# Tuning a minibinder against Corynebacterium UPF0225

A loop tryptophan, with a phenylalanine and a proline nearby, was the most distinctive residue of this site. It belongs to the Corynebacterium UPF0225 protein HMPREF3067_02125, the target of a 71-residue minibinder. All structures and binding effects here were computed, and only experiments could confirm them.

Target sequence, possibly a single domain: MSTHRPLADDSRCPCGTGLTFGECCGQYHAGKPAPTAETLMRSRFSAFVTGNEDYLLATWDPFTRPSELNLADDSVRFYRLDILDTVAGGPLDDKGIVEFEAFYKGAATGSQRERSSFSRTDGRWIYTTGA

Starting binder: SDEFWRELEELLRELMEFIKGSSDAEKALEKLEETMKRFEELAKRYGMLSILFLIRGSIYKKAMKEIRKNQ

This is the structural model for those sequences.
């Protein structure tokens, strides 16, 4: 099962836009390409929340992509994403950086602040290891 | 203190020390891949795989920067 904790389309999107999941990240999980690096980051965050492993793998740089994720057995859950900054990553760019803080709870509670790199090839943004 | 983070930092330190002490990029890349598997095993033990997969790009970037520096 590629989505371990599915959301109803009328649920609030976990990525923090204030839209429903179906109007927000659900469309990208269904195949619509993310238009910006920030949107890709938000859609990948929602994929971590729902355990949508196929989406995470499909949007990962294949050079560094893990072979499997095994997220079903995790003891923590992400619950909040704050976008702190972006560098490029817009509709006319082919590279971007998104700085964010992702909050989690469960067996451990905390947050991670990261600067993630993204690139666009053939009209599709993907997560890269960055520089 | 979170034991996951303590053990992760120890593995990262071991990796970075190996890389800094090596002029052989192929061996450094092999150590990086070996260590990434150890990070995954650690994260699975603590139920922190989501966290590892969020941060592993930064780990890879740091390691690759150091490998290139030793060329």
């Amino acid at each position: 099962m590629s989505t371990h904790r599915p959301l109803a389309d009328d649920s609030r999107c976990p990525c923090g836009t204030g839209l429903t999941f179906g109007e927000c990240c659900g469309q990208y999980h269904a195949g619509k390409p993310a238009p910006t690096a920030e949107t890709l980051m938000r859609s990948r965050f929602s994929a971590f929340v729902t355990g949508n492993e196929d989406y995470l793998l499909a949007t990962w740089d294949p050079f560094t992509r893990p072979s499997e994720l095994n997220l079903a057995d995790d003891s923590v859950r992400f619950y909040r994403l704050d976008i702190l900054d972006t560098v490029a990553g817009g509709p006319l760019d082919d590279k971007g950086i998104v700085e964010f803080e992702a909050f989690y709870k469960g067996a451990a509670t905390g947050s991670q602040r990261e600067r993630s790199s993204f690139s666009r090839t053939d009209g599709r943004w993907i997560y890269t290891t960055g520089a | 203190s979170d034991e996951f983070w303590r053990e992760l930092e120890e593995l990262l330190r071991e990796l970075m020390e190996f890389i800094k002490g090596s002029s052989d990029a192929e061996k450094a890349l092999e150590k990086l891949e070996e260590t990434m598997k150890r990070f995954e095993e650690l994260a699975k033990r603590y139920g922190m795989l989501s966290i590892l997969f969020l941060i592993r790009g930064s780990i890879y970037k740091k390691a690759m920067k150091e490998i290139r520096k030793n060329q």

The binder made most of its modelled contacts through helix 3, which met that tryptophan, target W60. Each mutant was built on the working design, meaning the best one up to that point.

## 1. S50->F

With S50->F, the design was predicted to bind far worse. Binder S50, early in helix 3, had rested against target F78 and hydrogen-bonded to target D74 through both backbone and side chain. The mutant could not be placed reliably. Phenylalanine has no hydroxyl to offer the aspartate, and its ring was probably too bulky as well.

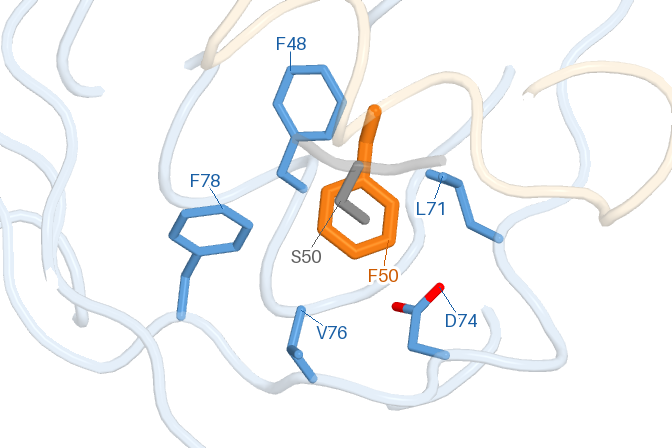
S50->F, with the old side chain in gray, the new one in orange, and target F48, L71, D74, V76 and F78 in blue. In every panel, a dashed line is a polar contact in that particular model; some don't hold up in repeat predictions, and the text doesn't count them.

## 2. L49->I and S50->E

Predicted affinity was much lower after L49->I and S50->E. Binder L49 had touched target N70, with its backbone bonded to target D74, but no dependable complex emerged for the mutant. Glutamate at 50 may have repelled that aspartate, though the branched isoleucine could also have contributed.

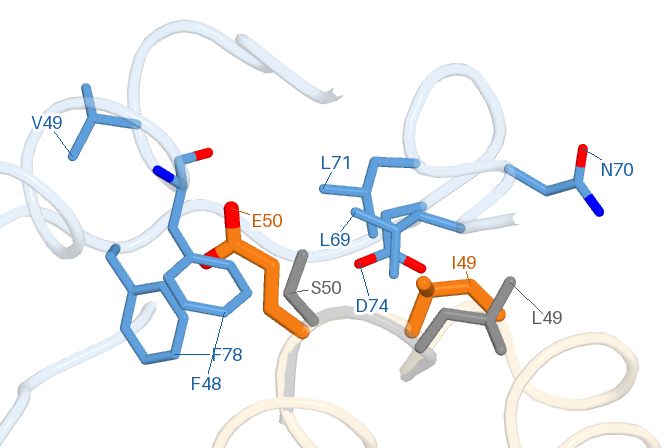
S50->E and L49->I, overlaid on the earlier pose near target N70, L71, D74 and F78.

## 3. F53->E

F53->E left predicted affinity about the same and was not kept. In the middle of helix 3, binder F53 had contacted target F48, W60, P66, L69 and L71. Glutamate still reached target F48, W60 and L69. That an acid could stand in for the ring suggested a partly exposed position, where hydrophobic contact was not the whole story.

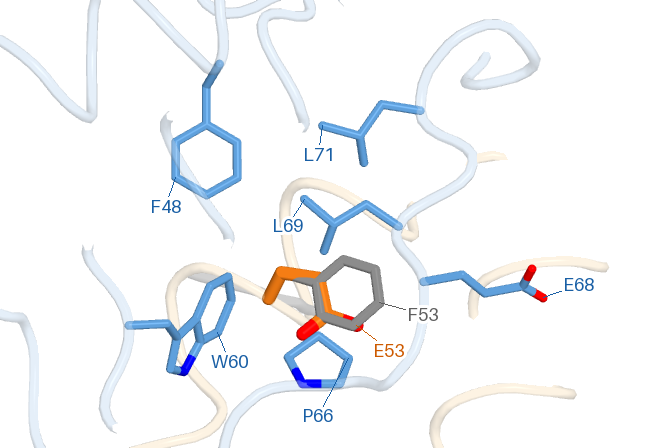
F53->E among target F48, W60, P66, E68, L69 and L71.

## 4. L49->F and I55->Y

Together, L49->F and I55->Y were expected to reduce affinity sharply. Binder F49 extended from target N70 to D73 and D74, while binder Y55 met target Q112 and E114 as the isoleucine had. Elsewhere, the binder gained backbone bonds to target S75, but its F53 lost target L71 and its Y60 lost target T129. The larger rings may have shifted the helix, although these contacts did not explain so large a drop.

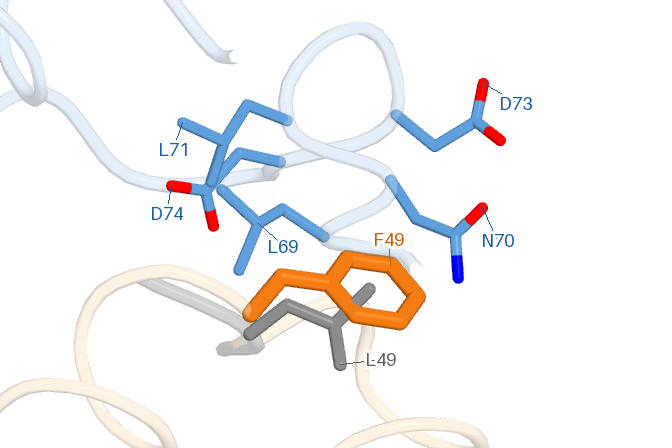
L49->F beside target L69, N70, L71, D73 and D74.

## 5. F53->Y and S58->H

The mutant carrying F53->Y and S58->H was predicted to bind worse. Tyrosine preserved the old ring's contacts and added a hydrogen bond to the backbone of target E68. Farther along helix 3, binder S58 had hydrogen-bonded to target E114, which histidine only grazed. Losing that bond was a plausible cause, but neither replacement was tested alone.

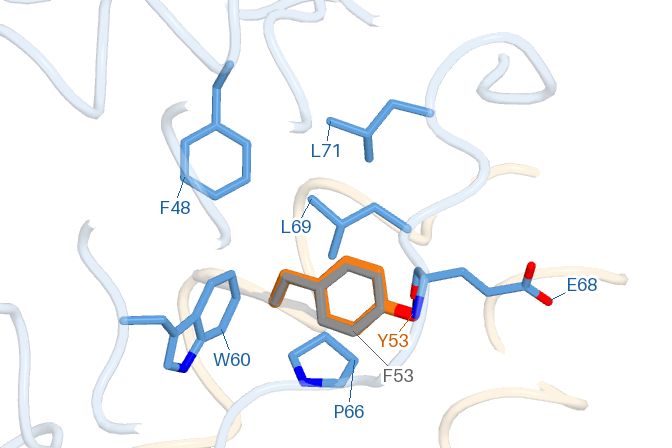
F53->Y with target F48, W60, P66, E68, L69 and L71.

## 6. Y46->W and G47->Y

Y46->W with G47->Y gave lower predicted affinity. At the end of helix 2, binder W46 gained a bond from its backbone to target S75. In the adjoining loop, binder Y47 kept glycine's backbone pairing with target S75 and spread over target D73 through S75. The extra contact did not account for the decline. Perhaps the turn favored glycine, which adopts backbone angles that strain other residues.

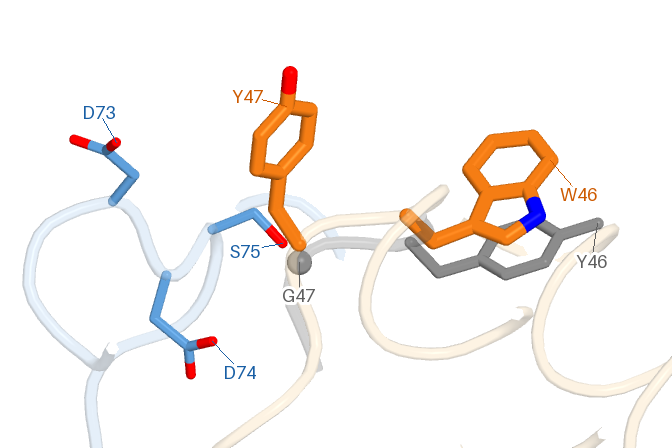
G47->Y and Y46->W next to target D73, D74 and S75.

## 7. K44->E and G57->A

Predicted affinity was far lower with K44->E and G57->A. Binder K44, in helix 2, had only brushed target N70, and binder G57, in helix 3, had lain just within reach of target Y127 and T129. The mutant's binding mode was uncertain. Either an added methyl at a close approach or an added acid near the target's acidic loop could have been responsible.

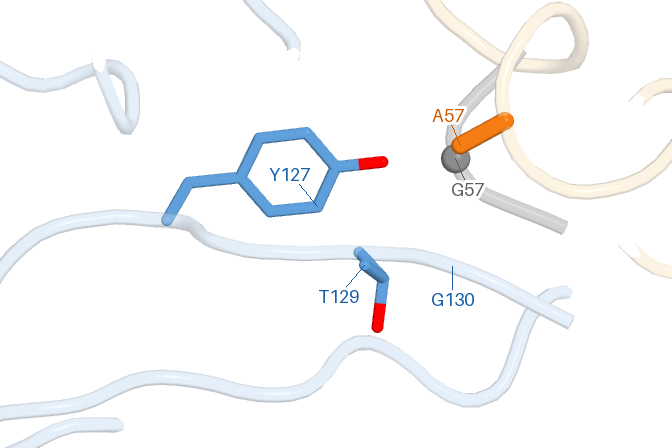
G57->A facing target Y127, T129 and G130.

## 8. S50->Y and Y60->S

Combining S50->Y with Y60->S was expected to reduce affinity greatly, and yielded no trustworthy complex. Binder S50, the partner of target D74, again gave way to a large ring. Late in helix 3, the binder also lost the Y60 ring that had covered target T64 and T129. Both ends of the helix may therefore have lost support.

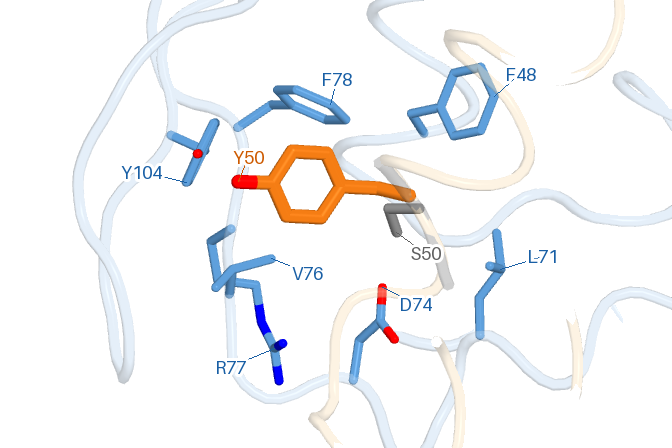
S50->Y, superimposed on the earlier pose with target F48, L71, D74, V76 and F78.

## 9. L54->W

The L54->W mutant was predicted to bind much worse. Binder L54, central in helix 3, had nestled against F78 and F100 on the target's strands. No convincing placement was found with tryptophan. It is hydrophobic too, so the likelier problem was fitting a broad, rigid ring into a space that suited leucine.

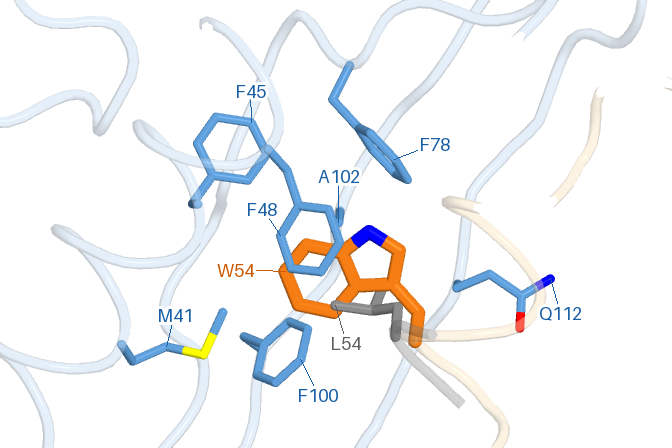
L54->W among target M41, F45, F48, F78, F100 and A102.

## 10. S50->M and S58->P

S50->M and S58->P brought a steep fall in predicted affinity, leaving the binder's orientation unresolved. Together they removed the hydroxyls that had bonded to target D74 and E114. Proline also lacks the backbone NH used in helical hydrogen bonding and may have distorted helix 3.

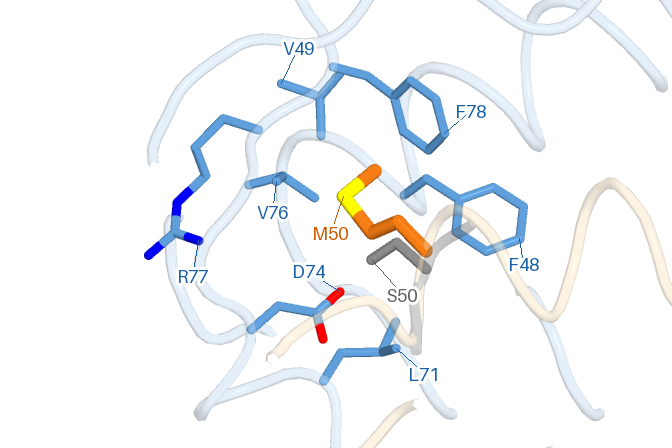
S50->M, mapped onto the earlier pose near target F48, L71, D74, V76 and F78.

## 11. L54->R

For L54->R, predicted affinity was far lower. The leucine that had met target F78 and F100 was gone, and no reliable arrangement took its place. Arginine is long and its charge is costly to bury. Taken with tryptophan, it suggested that this pocket favored a nonpolar side chain of moderate size.

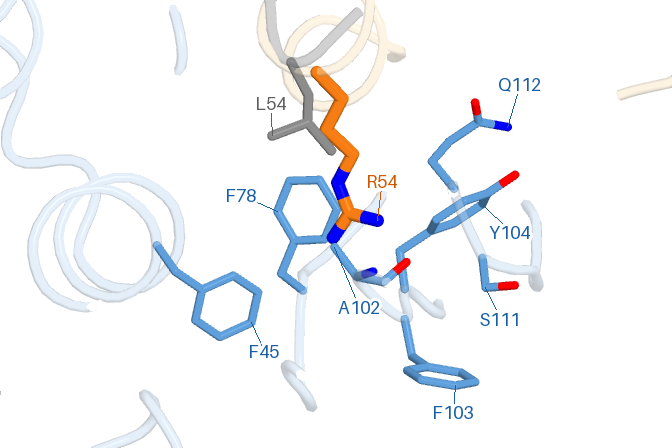
L54->R, overlaid on the earlier pose with target F45, F78, A102, Y104 and Q112.

## 12. G57->L and Y60->H

The pair G57->L and Y60->H was expected to reduce affinity. Binder L57 settled against target T64, Y127 and T129, and binder W5 gained a hydrogen bond to target Y104. However, binder H60 made no lasting contact where tyrosine had met target T64 and T129. The gains apparently did not repay that loss, or the leucine itself was hard to accommodate.

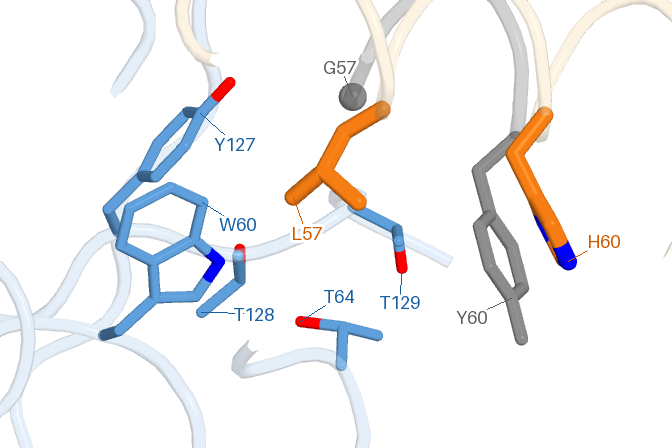
G57->L and Y60->H near target W60, T64, Y127 and T129.

## 13. F53->H

With F53->H, the mutant was predicted to bind better and became the working design. Histidine stayed against target F48, W60, P66 and L69, gave up target L71, and hydrogen-bonded to the backbone of target L69. The backbone of binder M48 also bonded to target D74, and binder L54 reached target Q112. A compact polar ring probably suited this spot because it could lie against hydrophobic side chains while satisfying exposed loop backbone.

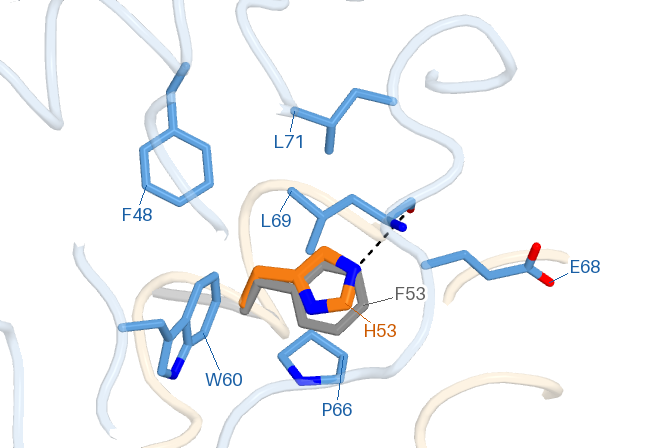
F53->H surrounded by target F48, W60, P66, E68, L69 and L71.

## 14. E33->R and I51->V

Together, E33->R and I51->V were expected to enhance affinity, and both joined H53 in the working design. Binder position 33, in helix 2, had no persistent target contact before or after. In helix 3, binder V51 retained target F78 and Y104 but lost target V76, while binder L54 drew away from target Q112. The contacts did not explain the gain. An easier fit for valine or a longer-range charge effect was possible, but neither replacement could be credited alone.

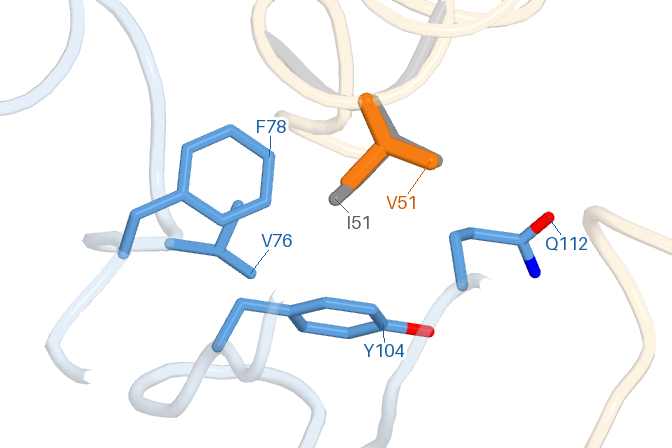
I51->V against target V76, F78, Y104 and Q112.

## 15. E17->D and S23->R

Predicted affinity was essentially unchanged by E17->D and S23->R, so neither was carried forward. These binder positions, in helix 1 and the following loop, did not engage the target in either form, which fitted the neutral result.

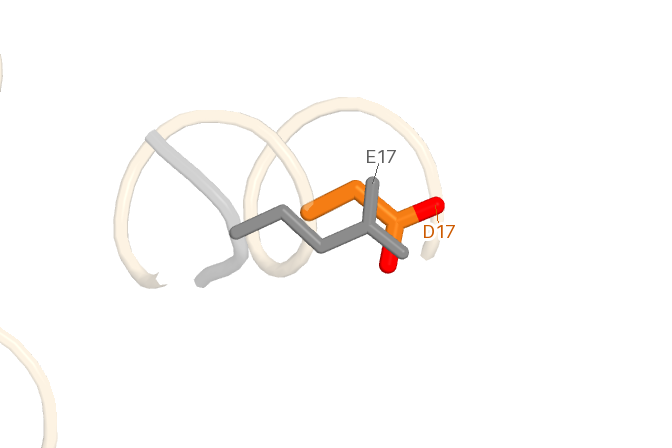
E17->D, with no target residue close enough to be drawn.

## 16. S50->D

S50->D was expected to reduce affinity severely, and the complex could not be modelled with confidence. Aspartate is fairly small, so bulk alone seemed a poor explanation. It exchanged the binder's hydrogen-bond donor for a negative charge beside target D74. Like the other residues tried here, it could not supply serine's short-reach hydroxyl.

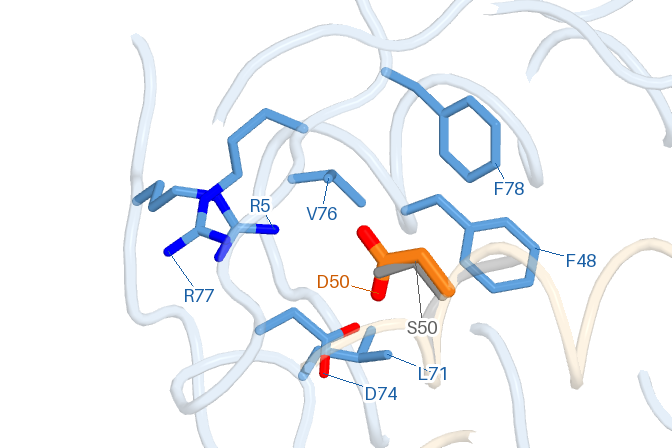
S50->D near target F48, L71, D74, V76, R77 and F78.

## 17. L29->F and H53->Y

The mutant with L29->F and H53->Y was predicted to bind about as well as the working design, which stayed in place. Binder position 29, in helix 2, only skimmed target F63 either way. Binder Y53 kept histidine's packing partners but bonded to the backbone of target E68 instead of L69. Either polar ring might thus serve, which cast further suspicion on S58->H in mutant 5 without proving the case.

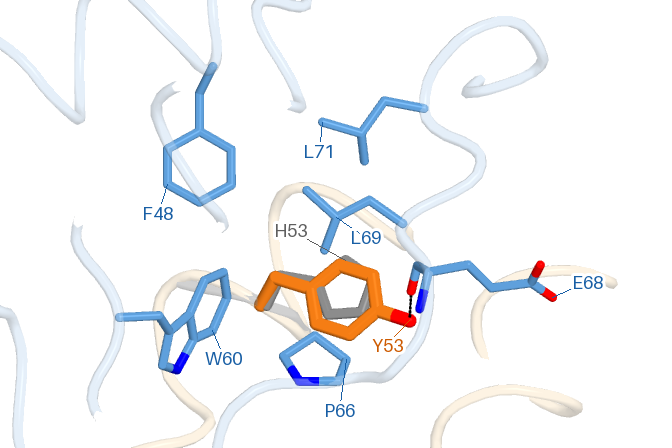
H53->Y beside target F48, W60, P66, E68, L69 and L71.

## 18. S50->M and H53->F

Predicted affinity was much lower with S50->M and H53->F. Binder M50 touched target F48, D74 and F78 and kept its backbone bond to D74, but the side-chain bond was gone. Binder F53 regained target L71 while losing the bond to target L69. Trading hydrogen bonds for nonpolar contact appeared costly, in line with the single replacements at both positions.

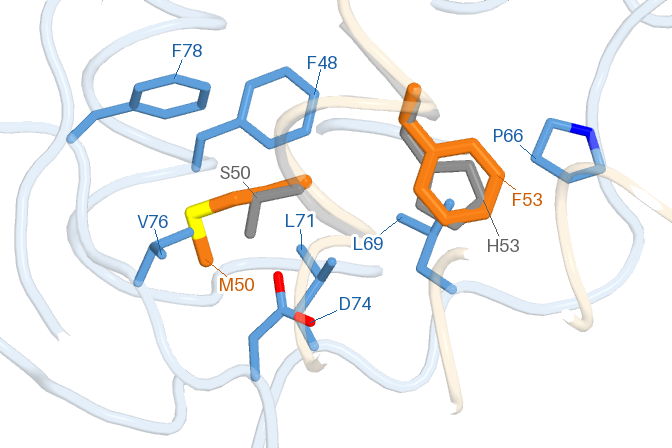
H53->F and S50->M with target F48, P66, L69, L71, D74 and F78.

## The final design

Mutant 14 was the best overall. It carried E33->R, I51->V and F53->H, had a confidently modelled interface, and was predicted to bind far better than the starting design.

Final sequence: SDEFWRELEELLRELMEFIKGSSDAEKALEKLRETMKRFEELAKRYGMLSVLHLIRGSIYKKAMKEIRKNQ

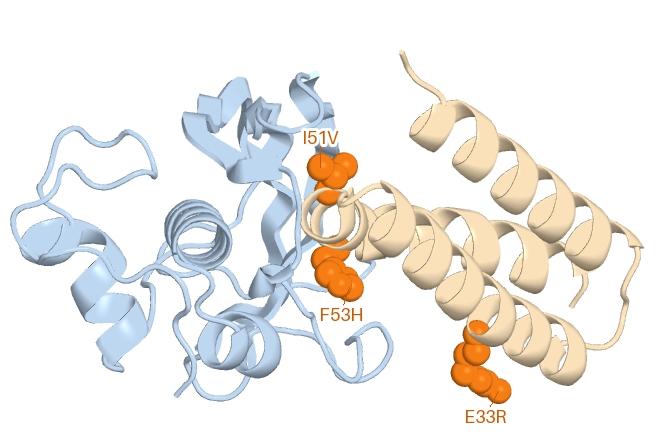
The final complex, with the target in pale blue, the binder in pale orange and the side chains changed from the start as orange spheres.

## What this target wanted from a binder

The predictions favored an interface carried by helix 3, most clearly by a small hydroxyl at binder position 50 for target D74 and a leucine at binder position 54 among target F48, F78 and F100. At binder position 53, they favored a polar ring that could rest against target W60 and bond to the nearby loop backbone, with histidine the best supported. Binder V51 and R33 were favored as a pair.

Less direct evidence, all from double mutants, supported keeping the binder's glycines at 47 and 57 and aliphatic side chains at 49 and 55. The same held for binder S58 opposite target E114 and binder Y60 over target T64 and T129.

The predictions disfavored bulky or acidic residues at binder position 50, and oversized or positively charged ones at 54. Adding bulk simply to touch more of the target was no dependable route to higher predicted affinity.